# Tuning a nanobody against an SCP domain-containing protein

The target was an SCP domain-containing protein from Alphaproteobacteria.

Target sequence: MSRQWARRVLGVVLLASAPAIMGASDFTGRFEQRVLAAHNRERSALGIAPLRWDPALAASARLWAAHLSASGRFEHAPERADEPQGENLWAGTRGYYGLEAMVDGWVREKRYFRPGTFPHNSTTGRVEDVGHYTQLVWRETRRVGCALASGTREDVLVCRYSEAGNYIGERPF

Starting nanobody, numbered sequentially along the chain: QLQLVESGGGLVQAGGSMRLSCAASRNIDSLTVGWHRQAPGKQRELVAKIFGDSTKYADSVKGRFTISRDNTKNTVYLQMNSLKVEDTAVYYCAAQELRGLLGYWGQGTQVTVSS

The two are predicted to dock like this:
């Protein structure tokens, strides 16, 4: 045992970096698929056409998620004059929630939802109590793109939607 | 607070044209503005909406109606051509900040299309 194969230190060090265990493409693919599936599970239950993933919406969601994470603020992005995009935001304790649980936070607003013309869809009298759900199930919305950012204390999920939902005087479905 | 004032309604013969105006009390560049109508005994329905250069129309008015905006006048227009008796309704202007969930309505203007 003259030559120490103990130089296998490099091989072991590989594993120390393995929590990026989700190579960028694997993470992106699983992220997209999981978030999209969570949206489309509820839409399918209602008989509404599934959303498709939109990389441009995801890129714009990423910019805003990074902003929220860096600033510590929790607020919608300003409207842009080029094209309306719907937006759902979620924030919670870092590492405590999976992607499905984050989206379920929006789906659970269903318990206050009543059919009708937006913004009159809440049994609580407050449209804010159902506004994530109405966007999630908005019939005319076709595309979604999302991004997750992790800050010091919170995870932040941003989803962008096109066509935008939550128009007053229109029905979610 | 945003105020919306519709004008341009009235009586018109079938096949005629009419232009509605919605004047806003402040800048509308970042708002979605729409025209809705309510015929007697019917629910209010979307006719057309505009945000920036993006427009959408109800199927019943496609090719006949055109929504447009003049941001220098804070005004949105609905040009209605080839009018039909079934276009008879009160027409309402609505504007909103989608992400803030705030919405505003005008008082409405009557459009009556006679045969």
């Amino acid at each position: 045992m003259s030559r120490q194969w103990a130089r296998r230190v490099l091989g072991v060090v590989l594993l120390a970096s393995a929590p990026a265990i989700m190579g960028a493409s694997d993470f992106t693919g699983r992220f997209e698929q999981r978030v999209l599936a969570a949206h489309n599970r509820e839409r399918s239950a209602l008989g509404i056409a599934p959303l498709r993933w939109d990389p441009a919406l995801a890129a714009s969601a990423r910019l805003w998620a990074a902003h929220l994470s860096a600033s510590g603020r929790f607020e919608h992005a300003p409207e842009r004059a080029d094209e309306p995009q719907g937006e759902n935001l979620w924030a919670g304790t870092r590492g405590y929630y999976g992607l499905e649980a984050m989206v379920d936070g929006w789906v659970r607003e269903k318990r206050y939802f009543r059919p009708g013309t937006f913004p009159h869809n809440s049994t609580t009298g407050r449209v804010e109590d159902v506004g994530h759900y109405t966007q999630l199930v908005w019939r005319e919305t076709r595309r979604v793109g999302c991004a997750l950012a992790s800050g010091t204390r919170e995870d932040v999920l941003v989803c962008r939607y096109s066509e935008a939902g939550n128009y007053i005087g229109e029905r979610p479905f | 607070q945003l105020q919306l004032v519709e004008s341009g309604g009235g009586l018109v013969q079938a096949g005629g044209s009419m232009r509605l105006s919605c004047a806003a009390s402040r800048n509308i560049d970042s708002l979605t503005v729409g025209w809705h109508r309510q015929a007697p005994g019917k629910q209010r329905e979307l006719v057309a909406k505009i945000f920036g250069d993006s427009t959408k129309y109800a199927d019943s008015v496609k090719g006949r109606f055109t929504i447009s905006r003049d941001n220098t006048k804070n005004t949105v227009y609905l040009q209605m051509n080839s009018l039909k008796v079934e276009d008879t309704a009160v027409y309402y202007c609505a504007a909103q900040e989608l992400r803030g969930l705030l919405g505003y309505w005008g008082q409405g203007t009557q459009v009556t299309v006679s045969s």

Every structure and binding effect described here was predicted by computation, not measured.

## Variant 1

Ser30Asn + Phe51Tyr + Arg99Leu was predicted to be tolerated, with no real gain, so the starting design remained the parent sequence. In the binder's CDR3, Arg99 had formed salt bridges with target Glu79 and Glu87. Leucine lost these but kept a backbone hydrogen bond to Glu79. In CDR2, Tyr51 added a hydrogen bond to the backbone of target Arg80, while Asn30 in CDR1 only grazed the surface. Gains and losses may have cancelled.

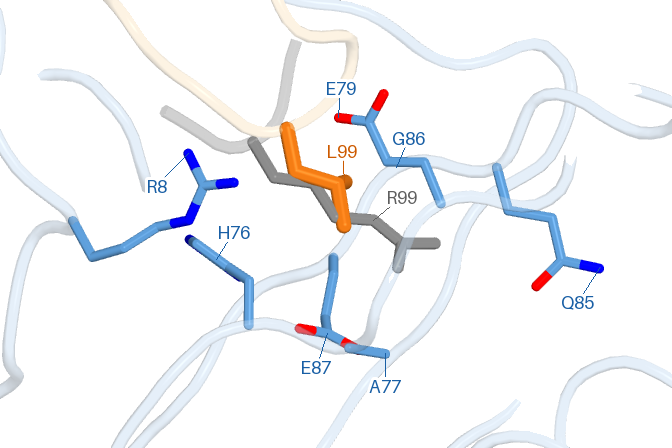
Arg99Leu, with the old side chain in gray, the new one in orange, and target residues including His76, Glu79 and Glu87 in blue. The close-ups each come from a single predicted structure, whose polar contacts are dashed; the text follows the consensus of the predictions, so the two can differ.

## Variant 2

Ala94Asp + Arg99Glu + Leu101Tyr, all in CDR3, was predicted to be severely damaging. No reliable complex emerged, leaving only the old contacts as clues. Binder Ala94 had rested on target Ile168, and binder Leu101 on a patch including Phe118 and Val127. Glu99 reversed a charge that had paired with target Glu79 and Glu87, making repulsion a plausible contributor.

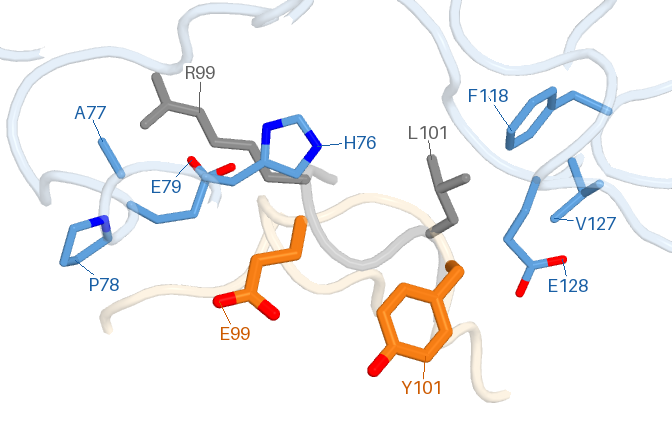
Arg99Glu + Leu101Tyr laid onto the parent's pose, near target His76, Glu79, Phe118 and Val127.

## Variant 3

Lys49His + Leu98Phe was strongly disfavored by the calculation, which could not place the binder with confidence. Lys49 in CDR2 had lain against target Tyr167 and paired with Glu170, a salt bridge that the shorter, mostly neutral histidine would struggle to keep. In CDR3, phenylalanine may have been too bulky for Leu98's spot among target Glu79, Pro84 and Tyr167.

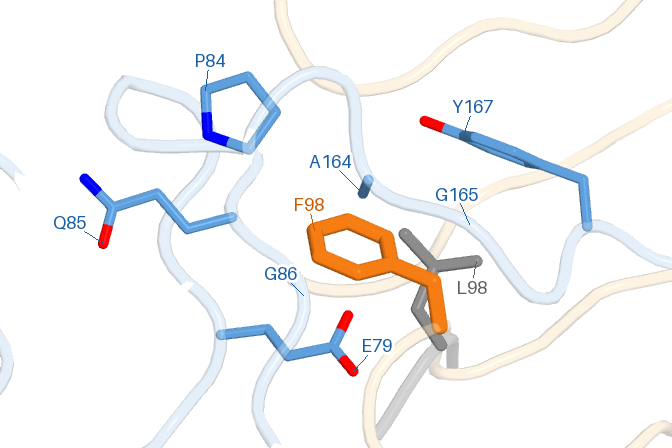
Leu98Phe among target Glu79, Pro84 and Tyr167.

## Variant 4

Arg99Lys + Gly103Gln was predicted to improve binding, and this variant became the parent sequence. Binder Lys99 kept the salt bridge to target Glu79, gave up the one to Glu87, and made backbone hydrogen bonds to His76 and Glu79. Further along CDR3, Gln103 leaned on target Ile168, which glycine had hardly reached.

Nearby contacts shifted too: binder Ser30 settled against target Glu79 and Arg80, and framework His36 moved onto target Ile168 as binder Ala94 left it. The slimmer positive side chain, the added packing or both could have helped.

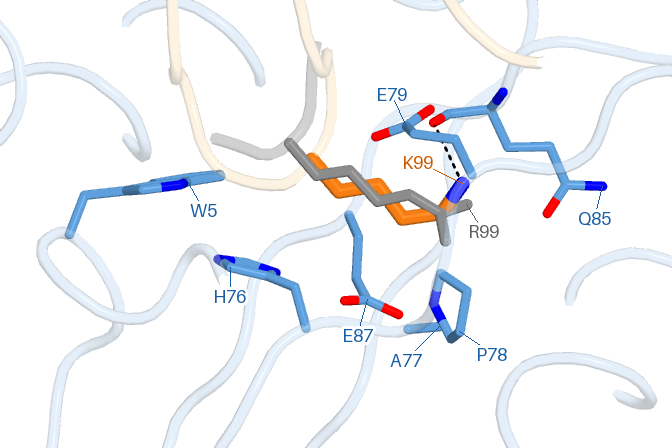
Arg99Lys beside target His76, Glu79, Gln85 and Glu87.

## Variant 5

Phe51Leu + Lys99Gly + Leu101Met was expected to give a much weaker binder, and its position on the target was uncertain. Glycine removed the whole side chain that had nestled among target His76, Glu79 and Glu87, and probably loosened CDR3. The other substitutions altered residues that had covered target Pro84 and Phe118, so the cost may have been shared.

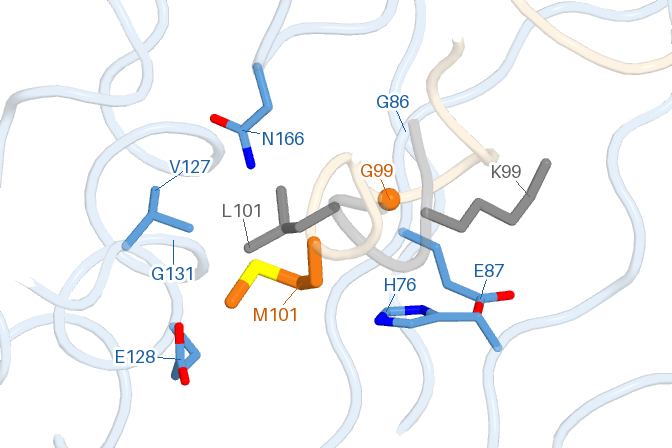
Lys99Gly + Leu101Met with target His76, Glu87, Val127 and Glu128.

## Variant 6

Lys49Tyr + Gln96Tyr + Gly100Met was predicted to impair binding greatly, with no dependable pose. In CDR3, Gln96 had hydrogen-bonded to the backbone of target Asn166 and Ile168, a geometry that a large ring would be unlikely to reproduce. Binder Tyr49 lacked the charge to pair with target Glu170, and Met100 added bulk where glycine had only brushed the target.

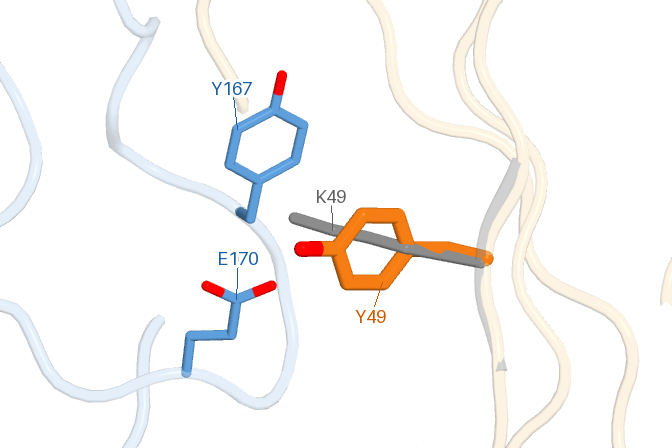
Lys49Tyr superimposed on the parent's pose, beside target Tyr167 and Glu170.

## Variant 7

With Ser30Leu + Lys99Gln, the nanobody was predicted to bind far more weakly. Its Gln99 still made hydrogen bonds, but lost the salt bridge to target Glu79 and most of lysine's packing. Binder Leu30 touched only target Ala81, whereas serine had also met Glu79 and Arg80. Both substitutions thinned contact with the same target loop, a likely reason for the drop.

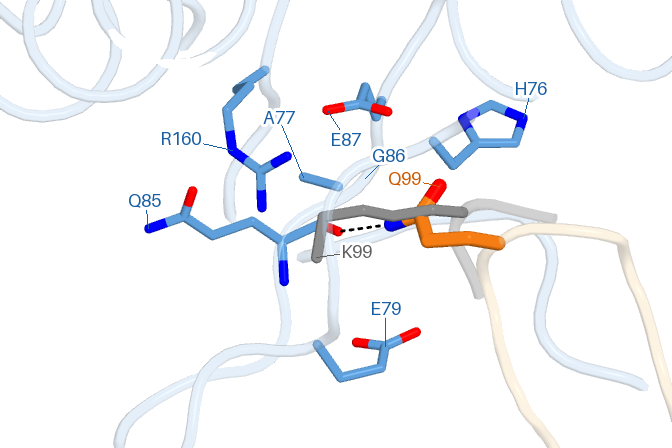
Lys99Gln near target His76, Glu79, Gln85 and Glu87.

## Variant 8

Ser30Met + Lys56Asn + Leu101His was heavily disfavored by the calculation and yielded no trustworthy complex. In CDR2, asparagine removed the charge with which Lys56 had engaged target Glu140 and Glu170. Binder His101 offered a polar ring to the greasy target residues Phe118 and Val127, and Met30 brought a long side chain to serine's place by target Arg80. Any of these could have hurt.

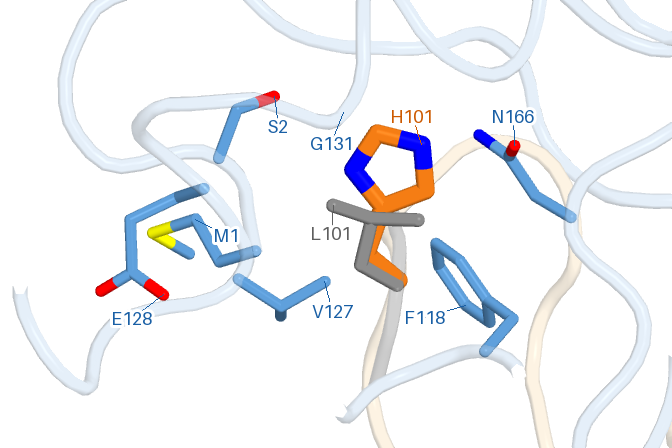
Leu101His with target Phe118, Val127 and Glu128.

## Variant 9

Phe51Val + Gln96Asn + Leu98Lys was predicted to be highly damaging, and the binder shifted on the target. Its Lys98 lost leucine's packing against target Pro84, Ala164 and Tyr167, suggesting that a charge suited this largely nonpolar spot poorly. The shorter Asn96 kept the hydrogen bond to target Asn166 but not to Ile168, and binder Val51 no longer reached target Tyr167.

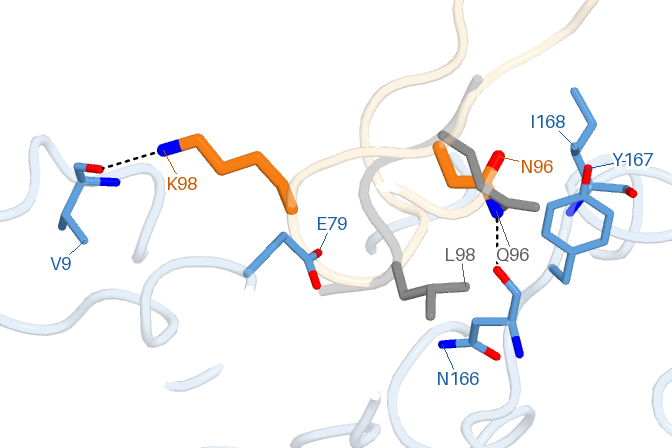
Leu98Lys + Gln96Asn, with the old binder laid onto the new pose, near target Glu79, Asn166, Tyr167 and Ile168.

## Variant 10

Leu98Met + Lys99Ile + Leu101Tyr was expected to make a far weaker binder. Met98 preserved leucine's contacts, which pointed toward its CDR3 neighbors. Ile99 lost the salt bridge to target Glu79, and Tyr101 traded target Val127 and Glu128 for Asn166. Because leucine at binder position 99 had been tolerated in variant 1, lost charge may not have been the whole explanation.

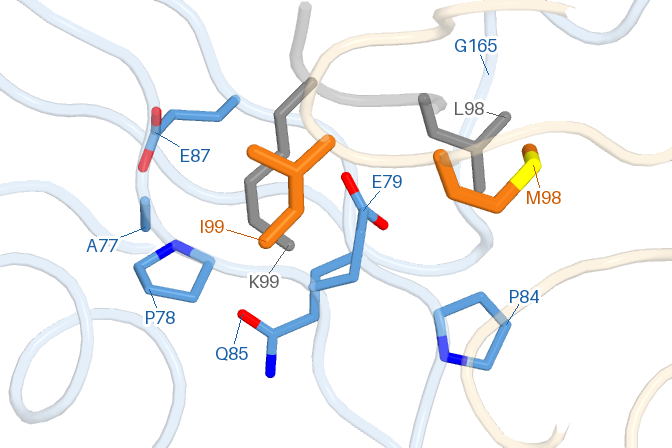
Lys99Ile + Leu98Met among target Glu79, Pro84, Gln85 and Glu87.

## Variant 11

Leu31Phe + Gly52Thr + Glu97Arg was predicted to impair binding sharply. Arg97 in CDR3 lost a hydrogen bond to target Ser2, yet gained one to the Ala77 backbone and a salt bridge with Glu79. Thr52 in CDR2 met target Ala81, and Phe31 in CDR1 found no steady partner. These seemingly useful contacts did not explain the result.

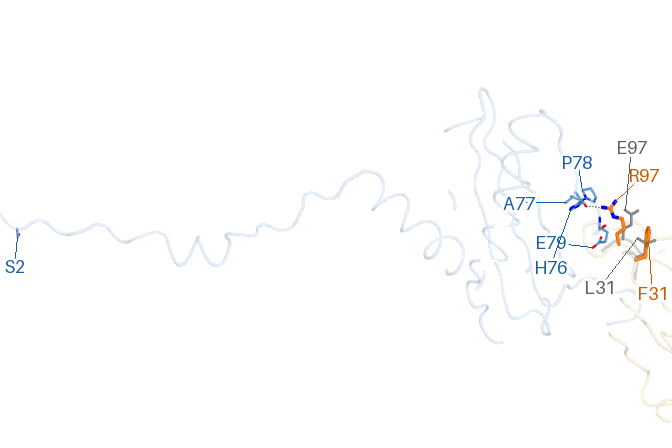
Glu97Arg + Leu31Phe with target Ser2, Ala77 and Glu79.

## Variant 12

Glu97Met + Gly100Asp left predicted binding about the same and was not carried forward. Binder Met97 stayed against target Glu79 without the hydrogen bond to Ser2, while binder Asp100 gained contact with target His76. Between them, Lys99 lost some packing, perhaps offsetting that gain.

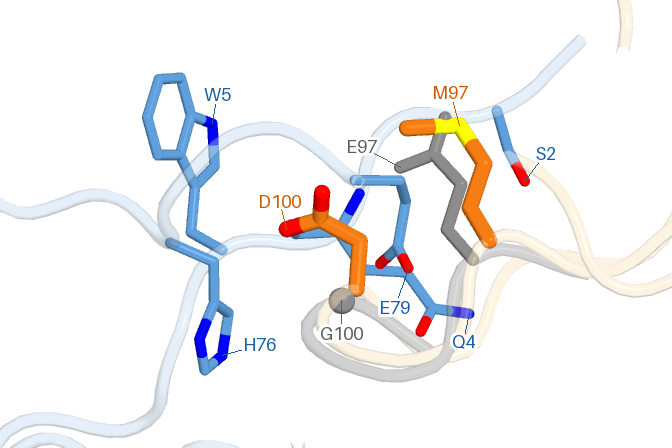
Gly100Asp + Glu97Met near target Ser2, His76 and Glu79.

## Variant 13

Leu31Glu + Thr32Arg + Phe51Met was predicted to be tolerated, but did not replace the parent sequence. In CDR1, Arg32 added a hydrogen bond to the backbone of target Gly165, and the Val33 backbone gained one to target Tyr167. In an apparently even trade, binder Met51 and Leu98 no longer packed against that tyrosine. Binder Glu31 made no lasting contact.

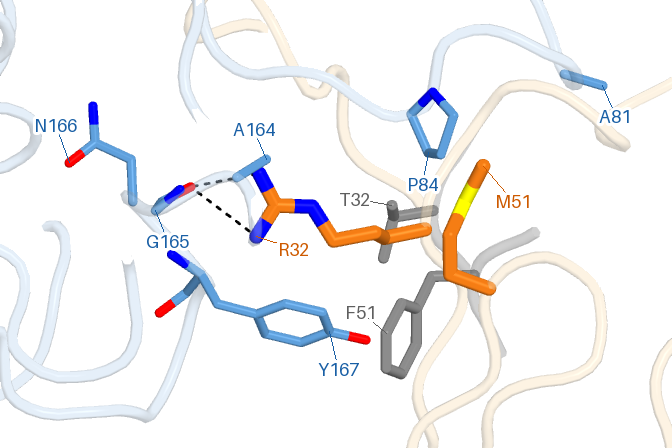
Thr32Arg + Phe51Met beside target Pro84, Gly165 and Tyr167.

## Variant 14

Lys99Tyr + Gly100Tyr + Leu101Val was strongly disfavored by the calculation, and no convincing arrangement was found. Adjacent tyrosines may have crowded CDR3 against target His76 and Glu79, with no positive charge left at position 99. Valine also offered less reach toward target Phe118 and Val127.

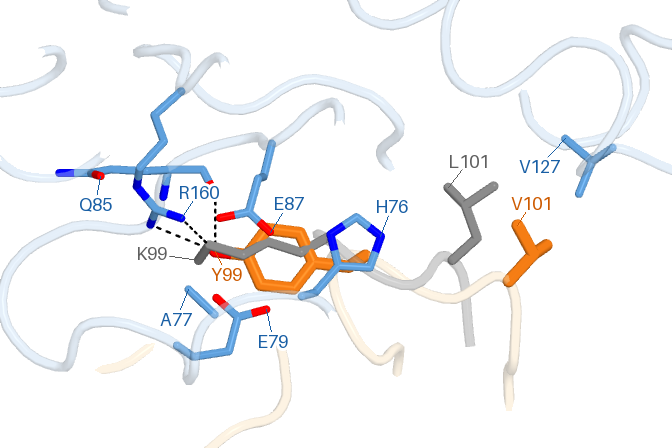
Lys99Tyr + Leu101Val with target His76, Glu79, Glu87 and Val127.

## Variant 15

The Lys49Val + Glu97Asp variant was predicted to bind much more weakly and could not be reliably placed. Valine had no means of keeping lysine's salt bridge to target Glu170. Aspartate retained the charge at binder position 97 but shortened a side chain that had reached target Ser2. Since methionine had been tolerated there, losing Lys49 seemed the likelier cause.

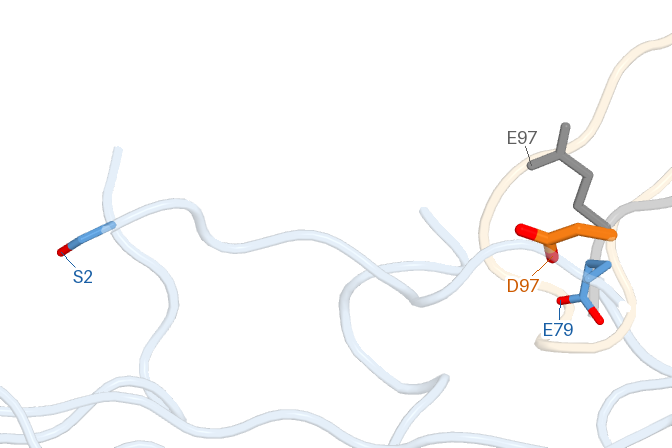
Glu97Asp beside target Ser2 and Glu79.

## Variant 16

Ser30Ile + Gln103Gly was predicted to be very damaging. Binder Ile30 held on to target Glu79 but lost Arg80 and Ala81, suggesting, as Leu30 had, that a larger hydrophobic side chain fitted this loop badly. Restoring glycine at binder position 103 also gave up the packing against target Ile168.

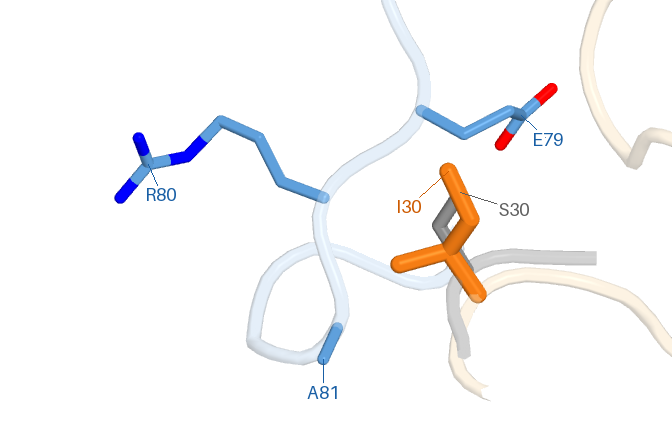
Ser30Ile next to target Glu79, Arg80 and Ala81.

## Variant 17

Leu31Tyr + Lys99Asp + Gln103Val was expected to produce a much weaker binder, with no well-defined complex. As in variant 2, an acid at binder position 99 would probably be repelled by target Glu79 and Glu87. Valine also replaced the glutamine resting on target Ile168, while tyrosine enlarged a residue at the fringe of the interface.

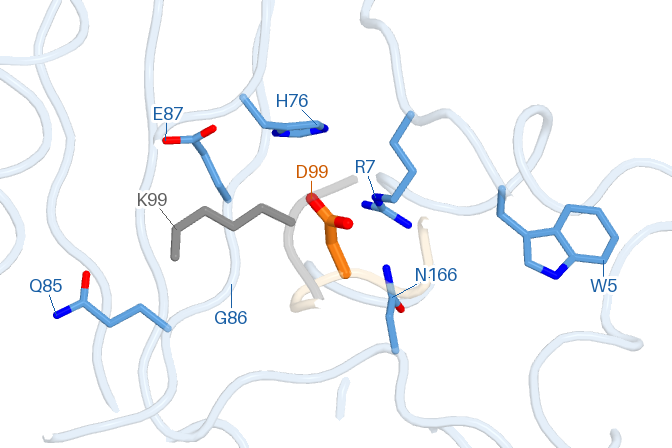
Lys99Asp near target His76, Gln85 and Glu87.

## Variant 18

Ser30Asn + Thr32Val + Gly100Ser was predicted to be advantageous, and all three substitutions were kept. Binder Asn30 stayed against target Glu79 and Arg80 and added a hydrogen bond to the Ala81 backbone. Val32, a nonpolar counterpart of threonine, remained on target Tyr167, and Ser100 gained contact with target His76. Together, these changes apparently outweighed the loss of binder Lys56's salt bridge to target Glu140.

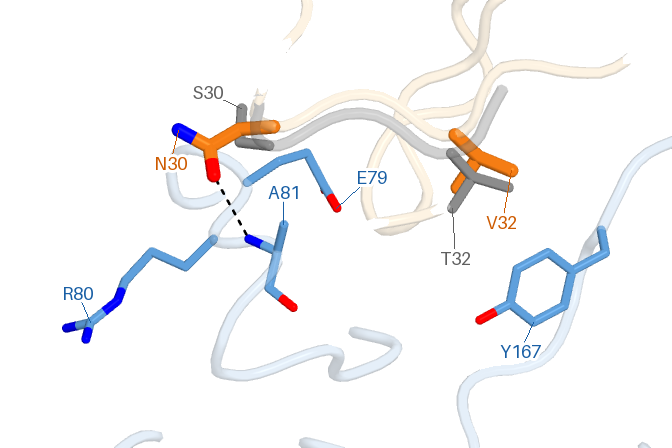
Ser30Asn + Thr32Val with target Glu79, Arg80, Ala81 and Tyr167.

## The final design

Variant 18 was the best overall and was predicted to bind far more tightly than the starting nanobody. It carried Ser30Asn + Thr32Val + Arg99Lys + Gly100Ser + Gly103Gln, and its interface was modelled with confidence.

Final sequence: QLQLVESGGGLVQAGGSMRLSCAASRNIDNLVVGWHRQAPGKQRELVAKIFGDSTKYADSVKGRFTISRDNTKNTVYLQMNSLKVEDTAVYYCAAQELKSLLQYWGQGTQVTVSS

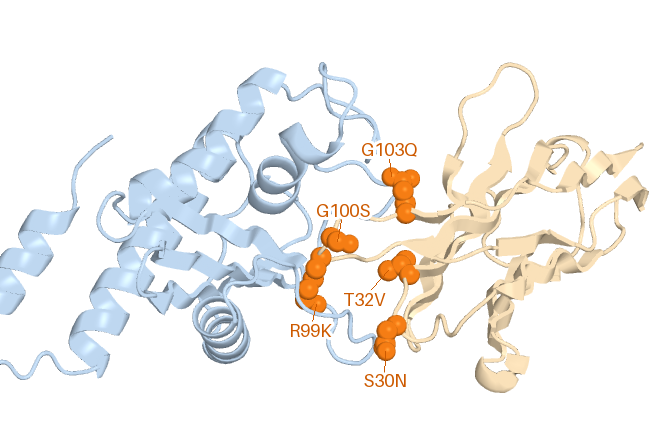
The final complex, with the target in pale blue, the binder in pale orange, and side chains that differ from the start as orange spheres.

## What this target wants from a binder

The predictions favored a binder that gripped two target loops, around Glu79 and Tyr167. No substitution was tested alone, so the preferences at each position are inferences.

At the Glu79 loop, they favored lysine at binder position 99, combining a salt bridge with extensive packing, although leucine was tolerated in place of arginine in one combination. Small polar residues at 30 and 100, asparagine and serine, completed the hold.

At the Tyr167 loop, they favored binder Gln96 for hydrogen bonds to the target backbone, and Lys49 and Lys56 for positive charge opposite target Glu170. Binder Val32 and Leu98 gave nonpolar cover to target Tyr167, while Gln103 and framework His36 and Trp105 covered target Ile168. Hydrophobic side chains also suited binder position 51, by target Pro84, and position 101, where leucine met target Phe118 and Val127.

The predictions disfavored variants with an acid at binder position 99 or a large hydrophobic residue at 30, along with every variant that replaced Lys49, Gln96, Leu98 or Leu101. The predicted gains came from keeping that core and making modest changes around it.